Target, a DinB family protein from Gammaproteobacteria: MISQEYCQKLAVYHSLMNQQLYSACEKLSDNERKEDNKLFFKSIHGTLNHLLFGDIAWLSRFLQKENEIPDIGQELYSDYYDLWQARKEWDQKLLDWSATVEHEWLASDFTFTSKVDQSTRTRPAWLLVSHLFNHGTHHRGQLTTILSQYDIDYGVTDIPFLIVE

Starting nanobody, numbered sequentially along the chain: QVQLQESGGGLVQPGGSLRLSCAASGLIDPFDIMSWYRQAPGKERELVATTYIVSPLTQYADSVKGRFTISRDNAKNTVSLQMNSLKPEDTAVYYCNLFRTSHRGIYEYWGQGTQVTVSS

Modelled complex:
Amino acid sequence: MISQEYCQKLAVYHSLMNQQLYSACEKLSDNERKEDNKLFFKSIHGTLNHLLFGDIAWLSRFLQKENEIPDIGQELYSDYYDLWQARKEWDQKLLDWSATVEHEWLASDFTFTSKVDQSTRTRPAWLLVSHLFNHGTHHRGQLTTILSQYDIDYGVTDIPFLIVE
Amino acid sequence: QVQLQESGGGLVQPGGSLRLSCAASGLIDPFDIMSWYRQAPGKERELVATTYIVSPLTQYADSVKGRFTISRDNAKNTVSLQMNSLKPEDTAVYYCNLFRTSHRGIYEYWGQGTQVTVSS
């Protein structure tokens, strides 16, 4: 089971890594970001949209606002800078949430409706929070591979070097 | 390659304020991390505050939260530490630190330090 401190530190890491990747991806043209790189979500831009959607979905569930989750499969933002602005706003929401999450809630069971098949599922809350961070790291890893192929620097990815405290 | 110079230290009474400044002589990289550390006599150097170039995020040691504020001036290549409600236990040499990160490696740079003394 993960702790309150784990959530706080990983929310910081998550936000920093997102800003590093958007800053690195800014060095590409819009056409390059939208080019099909054969990623699961096709392009860099598609993957960035999916990362944001995943965070919106999970954080909205944790905030008891599941009815506000966008439809699955829809591109959230076609404009890179609109997408980046939304990324910043949702990272701040995640940071704010992580500052108040309680141990008893993390230890509890959480019930949600899957956007994929509309089924209801119950899982430990701490595991779903862990999934949010792991999902972020998974897809960011796909992007750092493409950035390396472009010879674009995206900063350090290791938690101990980004989280200094 | 990067040189850091601290300024603004001095003697102040308890409850007073000081503003430290750190000037960087080289270009600041988007992935740089800048911090203030301090070292009191006979103690280990400890982190005080951190700022990131890529993000407005800041982090603070628990002992200074609510009293100290780290900030950047990108036009002047400076990082500042506003220190309010100073206490005798804040007495230390304060060091500016720059952590230059890339996906290929890390370099670390330190200033020479500036003395802060909080005393009646």

The site combined a target helix carrying Val12, Leu16, Gln19, Gln20, Ser23 and Ala24, a loop running through Asp153 to Val156, and the C-terminal stretch from Phe161 to Glu165. The nanobody's CDR1 reached both helix and loop, CDR2 covered the helix and C-terminus, and CDR3 lay along the loop and Phe161.

All structures here, and all gains, losses and ties, were computed rather than measured. Each candidate carried substitutions in the nanobody and was compared with the reference, the best design up to that point.

The first candidate changed phenylalanine 31 to leucine in CDR1 and serine 102 to glutamate in CDR3, and was predicted to weaken binding greatly. No reliable pose emerged. Phe31 had rested against the target's Gln20, Asp153, Tyr154 and Gly155, while Ser102 had grazed Asp153. Leucine may have covered that patch poorly, and glutamate may have been repelled by the aspartate.

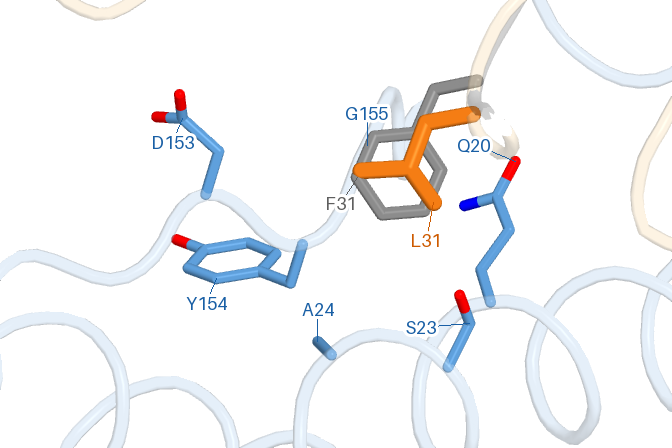
Phenylalanine 31 to leucine near target Gln20 and Asp153 to Gly155, with the old side chain gray, the new one orange and target residues blue. Each close-up shows one of several predicted models, with close polar atoms joined by dashes; the text goes by what most predictions agree on, which may be fewer bonds.

Tyrosine 52 to phenylalanine with leucine 57 to isoleucine, both in CDR2, was predicted to strengthen binding. Phe52 kept the contact with target Leu16 but gave up the hydroxyl's hydrogen bond to the Leu162 backbone. Ile57 also held Leu16 and extended to Val12, plausibly a better fit to this nonpolar patch. Target Glu165 gained packing from the binder's Gln59, a hydrogen bond from its Tyr60 backbone and a salt bridge with its Lys65. This became the reference.

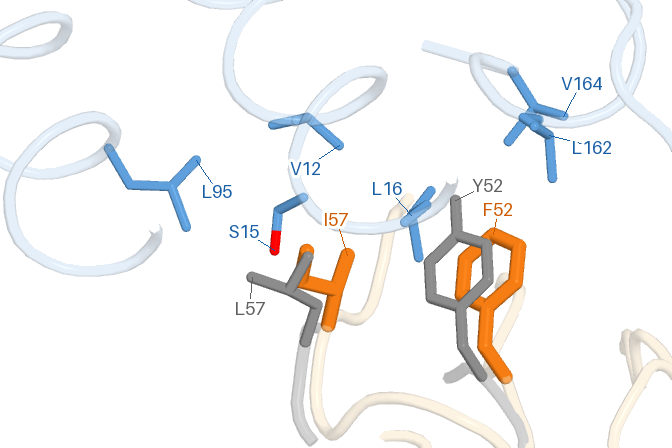
Leucine 57 to isoleucine and tyrosine 52 to phenylalanine, with target Val12, Leu16 and Leu162.

Changing serine 55 to leucine and glutamine 59 to leucine in CDR2 brought a large predicted weakening of binding and left no dependable pose. Ser55 had only brushed target Leu16. Gln59 had hydrogen-bonded to the target backbone at Leu162 and Val164 while lying against Val164 and Glu165. A leucine side chain cannot form those bonds, which may explain the loss.

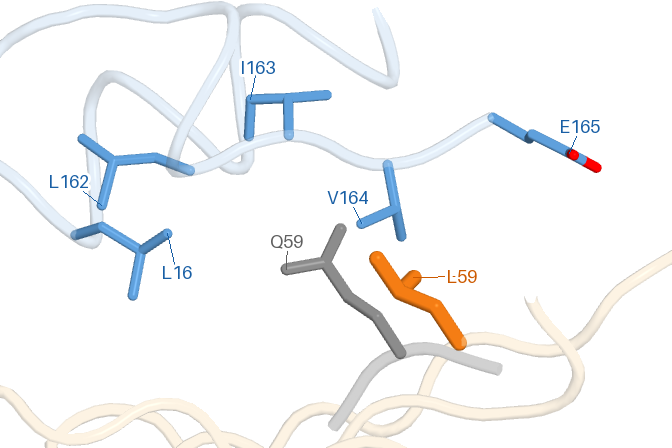
Glutamine 59 to leucine, with target Leu162 to Glu165.

Isoleucine 57 to phenylalanine, paired with phenylalanine 99 to isoleucine in CDR3, was predicted to weaken binding sharply. Phe57 retained target Val12 but lost Leu16, and Ile99 kept neither of the old ring's contacts, with target Val156 and Phe161. Nonpolar packing thus thinned in separate places, which a new salt bridge from binder Arg104 to target Asp151 apparently could not offset.

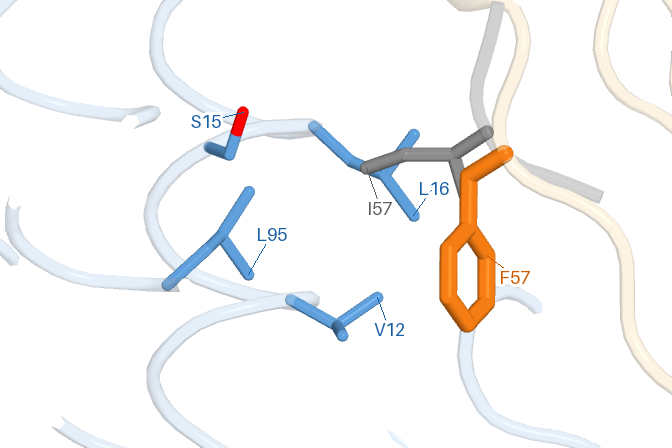
Isoleucine 57 to phenylalanine, with target Val12, Ser15, Leu16 and Leu95.

With glutamine 59 to phenylalanine and phenylalanine 99 to proline, predicted binding was much weaker, and the nanobody could not be placed with confidence. The pair removed both the amide that bonded to the target's C-terminal backbone and the ring against its Val156 and Phe161. Proline may also have distorted the base of CDR3.

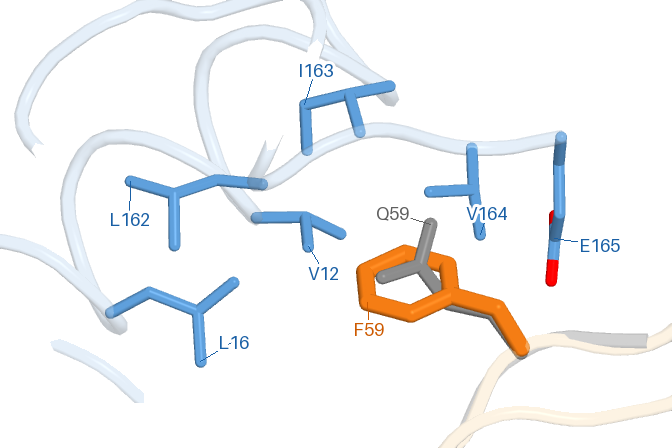
Glutamine 59 to phenylalanine, laid onto the reference pose beside target Leu162 to Glu165.

Phenylalanine 99 to leucine, serine 102 to threonine and isoleucine 106 to valine, all in CDR3, were together predicted to strengthen binding. Leu99 only skimmed target Phe161, but Val106 packed against it, where Ile106 had made no lasting contact in the reference. Thr102 lightly touched the target's Asp153, Gly155 and Val156. The binder's His103 gained packing on target Tyr154 and a main-chain hydrogen bond with Gly155, suggesting that CDR3 as a whole had settled better. All three substitutions were carried forward.

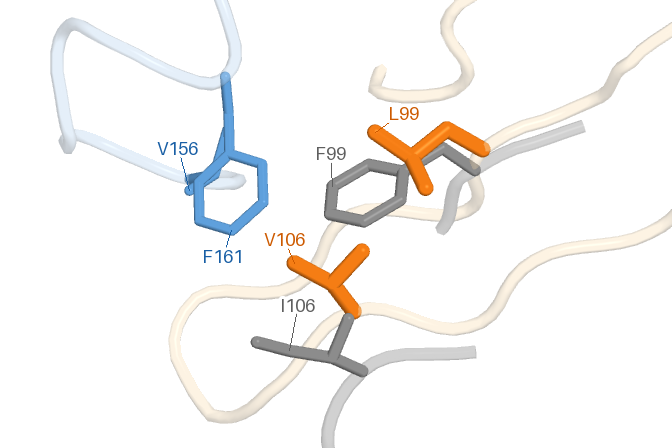
Phenylalanine 99 to leucine and isoleucine 106 to valine, with target Val156 and Phe161.

Phenylalanine 31 to histidine plus glutamine 59 to alanine was predicted to weaken binding severely. There was no trustworthy pose to inspect. Histidine put a smaller, polar ring where Phe31 had spanned the target's helix and loop, and alanine removed the hydrogen bonds to its C-terminal backbone. Either change could have been responsible.

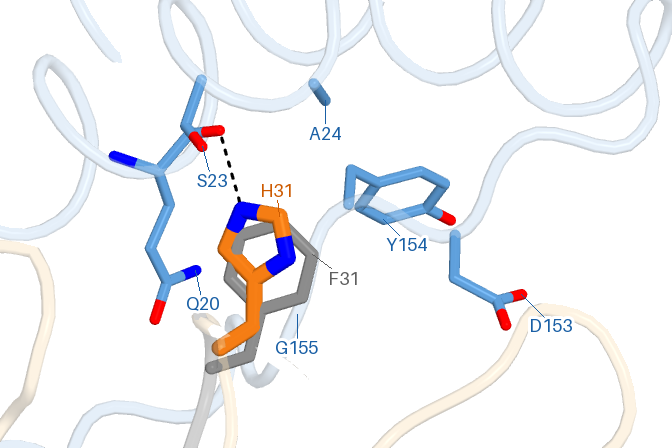
Phenylalanine 31 to histidine, with target Gln20, Ala24 and Asp153 to Gly155.

Aspartate 29 to tyrosine in CDR1 and isoleucine 53 to valine in CDR2 gave a candidate predicted to strengthen binding, and it became the reference. Neither position made a persistent target contact before or after, so the contacts did not explain the gain. Asp29 had sat near target Asp153 in the starting design, making relief of charge repulsion one possibility.

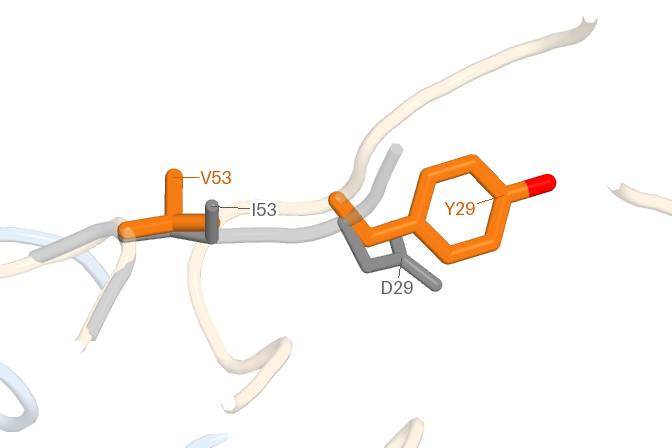
Aspartate 29 to tyrosine and isoleucine 53 to valine, with no target residue close enough to be drawn.

Phenylalanine 52 to proline, combined with valine 54 to isoleucine in CDR2, was predicted to weaken binding. In the reference, Phe52 bridged the target's Leu16 and Leu162, whereas proline reached only Leu16. Ile54 kept target Gln19 but lost Gln20, so the extra carbon bought no extra coverage. The reduced packing probably accounted for the decline.

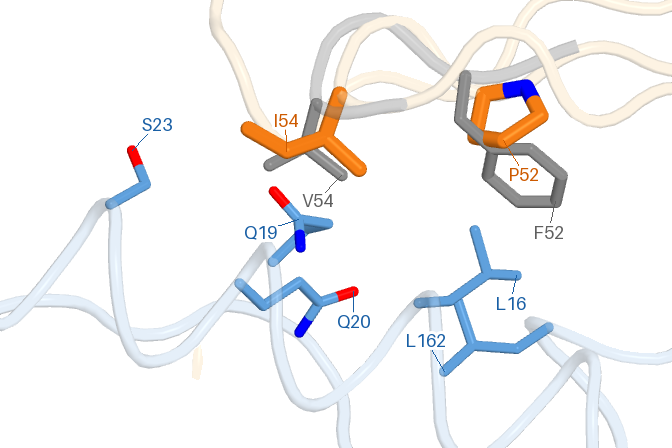
Valine 54 to isoleucine and phenylalanine 52 to proline, with target Leu16, Gln19, Gln20 and Leu162.

A large drop in predicted binding followed phenylalanine 31 to asparagine and serine 55 to alanine. Phe31 by now covered the target's Gln20, Ser23, Ala24, Asp153, Tyr154 and Gly155, of which asparagine retained just Gln20 and Gly155. The binder's His103 also stopped packing on Asp153 and Tyr154. Ala55 made firmer contact with target Gln19 than serine had, seemingly too little to compensate.

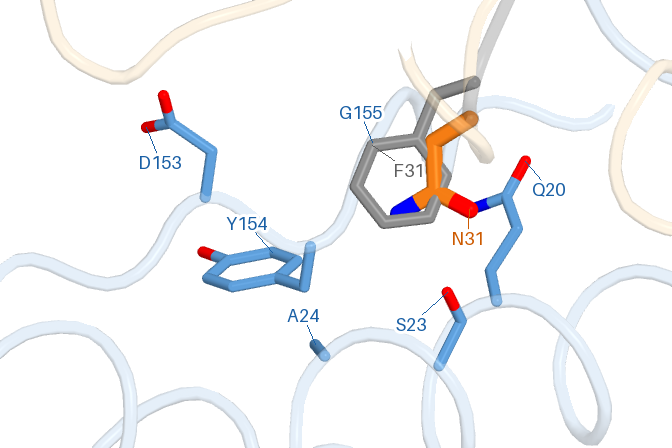
Phenylalanine 31 to asparagine, with target Gln20, Ser23, Ala24 and Asp153 to Gly155.

Isoleucine 28 to leucine and proline 30 to lysine, both in CDR1, left predicted binding essentially unchanged. Position 28 stayed off the target. Lys30 hydrogen-bonded to the backbone of target Ser23, which proline had only grazed, but such a bond at the rim may gain little over bonding to water. The reference was kept.

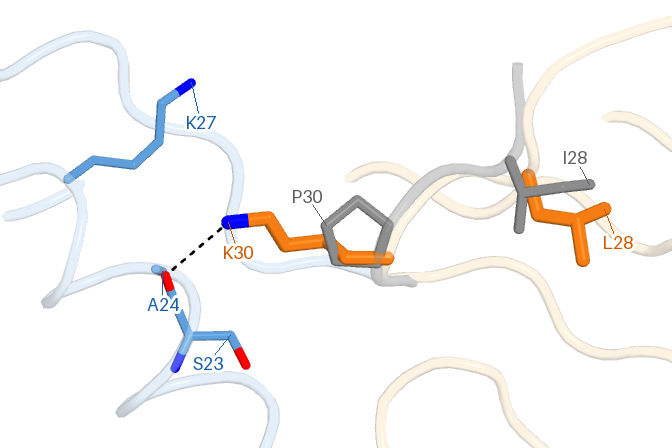
Proline 30 to lysine and isoleucine 28 to leucine, with target Ser23, Ala24 and Lys27.

Phenylalanine 31 to glutamine with threonine 102 to leucine was predicted to weaken binding by a wide margin. Gln31 held the target's Tyr154 and Gly155 but lost the helix entirely. Leu102 pressed more closely on target Asp153 than threonine had, yet the binder's His103 lost its packing there and its main-chain bond to Gly155. Binder Val106 also left target Phe161, suggesting that CDR3 had shifted.

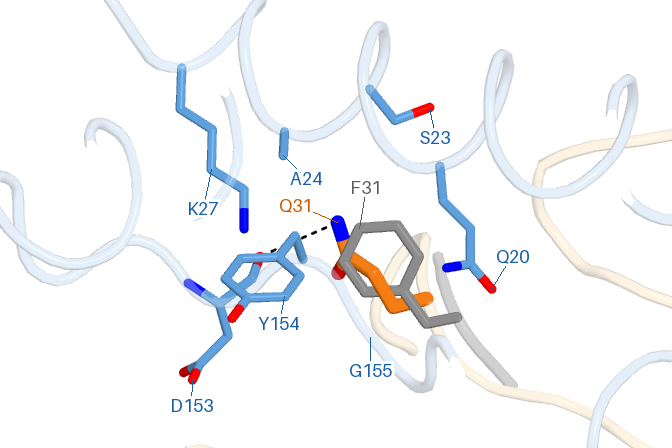
Phenylalanine 31 to glutamine, with target Gln20, Ser23, Ala24 and Asp153 to Gly155.

Proline 30 to asparagine, phenylalanine 31 to histidine and valine 54 to threonine made predicted binding far weaker. Asn30 gained a hydrogen bond to target Ser23. However, His31 touched only the target loop, and Thr54 merely brushed Gln19 and Ser23 where valine had packed on Gln19 and Gln20. The target helix appeared to be better served by nonpolar packing than by these polar replacements.

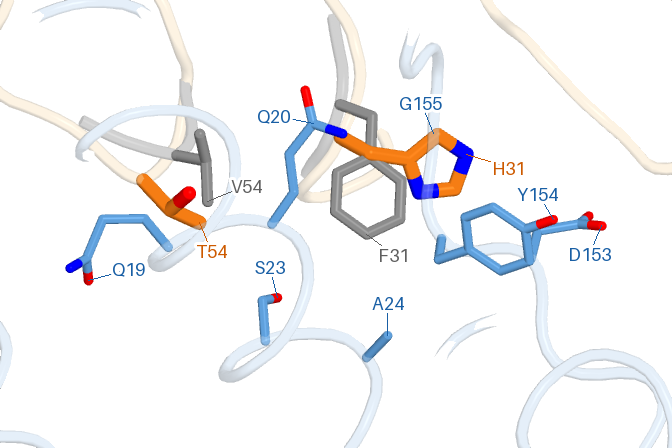
Phenylalanine 31 to histidine and valine 54 to threonine, with target Gln19, Gln20, Ser23 and Asp153 to Gly155.

Phenylalanine 31 to leucine alongside serine 55 to threonine was predicted to weaken binding substantially and yielded no convincing pose. Ser55 had been only loosely in touch with target Leu16 and Gln19. Since Leu31 had now fared badly with different partner substitutions, hydrophobicity alone seemed unlikely to replace the broad, flat ring.

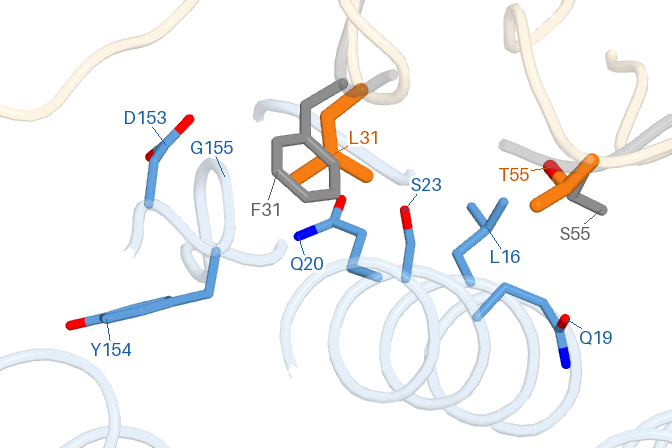
Phenylalanine 31 to leucine and serine 55 to threonine, laid onto the reference pose with target Leu16, Gln19, Gln20 and Asp153 to Gly155.

For proline 30 to tyrosine and glutamine 59 to tryptophan, the prediction was weaker binding. Tyr30 added packing on the target's Ser23 and Lys27, and Trp59 lay against its Val164 and Glu165. But the glutamine's hydrogen bonds to the target backbone disappeared, binder Phe31 lost Ser23, and binder Phe52 lost Leu162. Added aromatic surface apparently did not repay those losses.

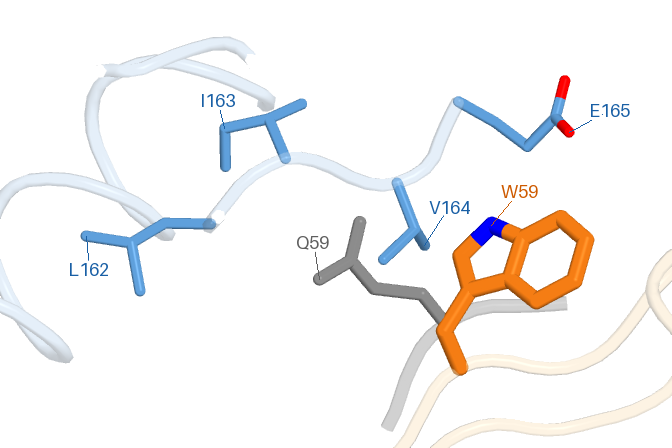
Glutamine 59 to tryptophan, with target Leu162 to Glu165.

Phenylalanine 31 to asparagine with isoleucine 33 to valine, also in CDR1, was predicted to weaken binding heavily, and no pose was credible. Ile33 had made only glancing contact with target Phe161 and Leu162. Losing the ring's extensive packing was the likelier cause, consistent with the earlier Asn31 candidate.

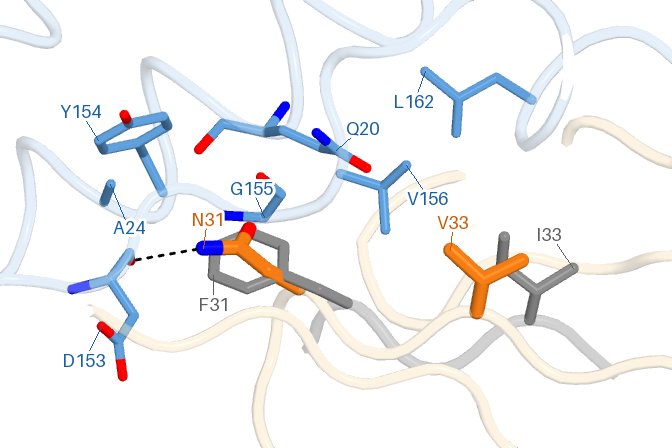
Phenylalanine 31 to asparagine and isoleucine 33 to valine, with target Gln20, Ala24, Asp153 to Val156 and Leu162.

Phenylalanine 31 to tryptophan and phenylalanine 52 back to tyrosine were predicted to weaken binding greatly. Trp31 kept the target's Gln20 and loop contacts but lost Ser23 and Ala24. Tyr52 traded packing on target Leu162 for its original backbone hydrogen bond. Meanwhile binder His103 lost its main-chain bonds to target Asp153 and Gly155, and binder Gln59 its bond to Val164. The larger side chains may have nudged the interface out of alignment.

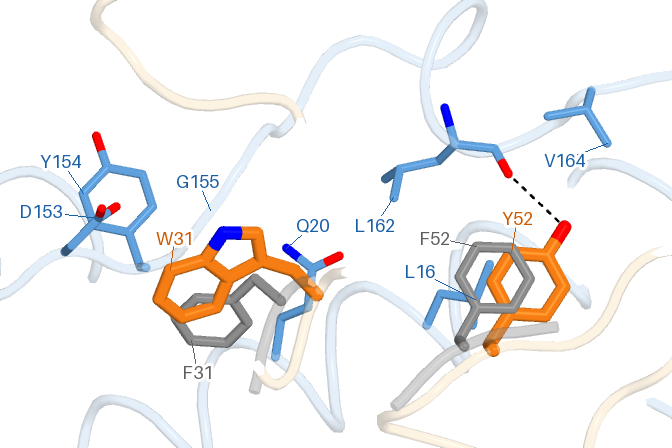
Phenylalanine 31 to tryptophan and phenylalanine 52 to tyrosine, with target Leu16, Gln20, Asp153 to Gly155 and Leu162.

The best design overall was the reference carrying Tyr29, Phe52, Val53, Ile57, Leu99, Thr102 and Val106. It had a confidently modelled interface and was predicted to bind far more strongly than the start.

Final nanobody: QVQLQESGGGLVQPGGSLRLSCAASGLIYPFDIMSWYRQAPGKERELVATTFVVSPITQYADSVKGRFTISRDNAKNTVSLQMNSLKPEDTAVYYCNLLRTTHRGVYEYWGQGTQVTVSS

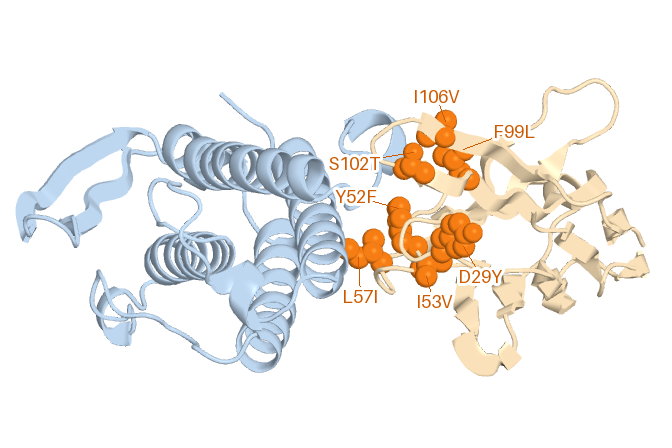
The final complex, with the target pale blue, the binder pale orange and side chains that differ from the start as orange spheres.

The predictions favored, above all, phenylalanine at binder position 31, spanning the target's helix and its Asp153 to Gly155 loop. Every candidate with leucine, histidine, asparagine, glutamine or tryptophan there did far worse, although each carried other substitutions too. They also favored binder Gln59, whose amide bonded to the target backbone at Leu162 and Val164. No candidate with leucine, phenylalanine, alanine or tryptophan in its place kept up.

Elsewhere, the models favored closely fitted nonpolar side chains on the binder: Phe52 against target Leu16 and Leu162, Val54 against Gln19 and Gln20, Ile57 against Val12 and Leu16, and Val106 against Phe161. Binder Leu47 and Thr50 supported target Val164, Thr101 met Val156, and His103 held the target loop through packing and hydrogen bonds, though none of these was varied. The predictions argued against trading Phe31 or Gln59 for extra bulk or contacts at the rim and, more tentatively, against proline at binder position 52 or 99 and acidic side chains near target Asp153.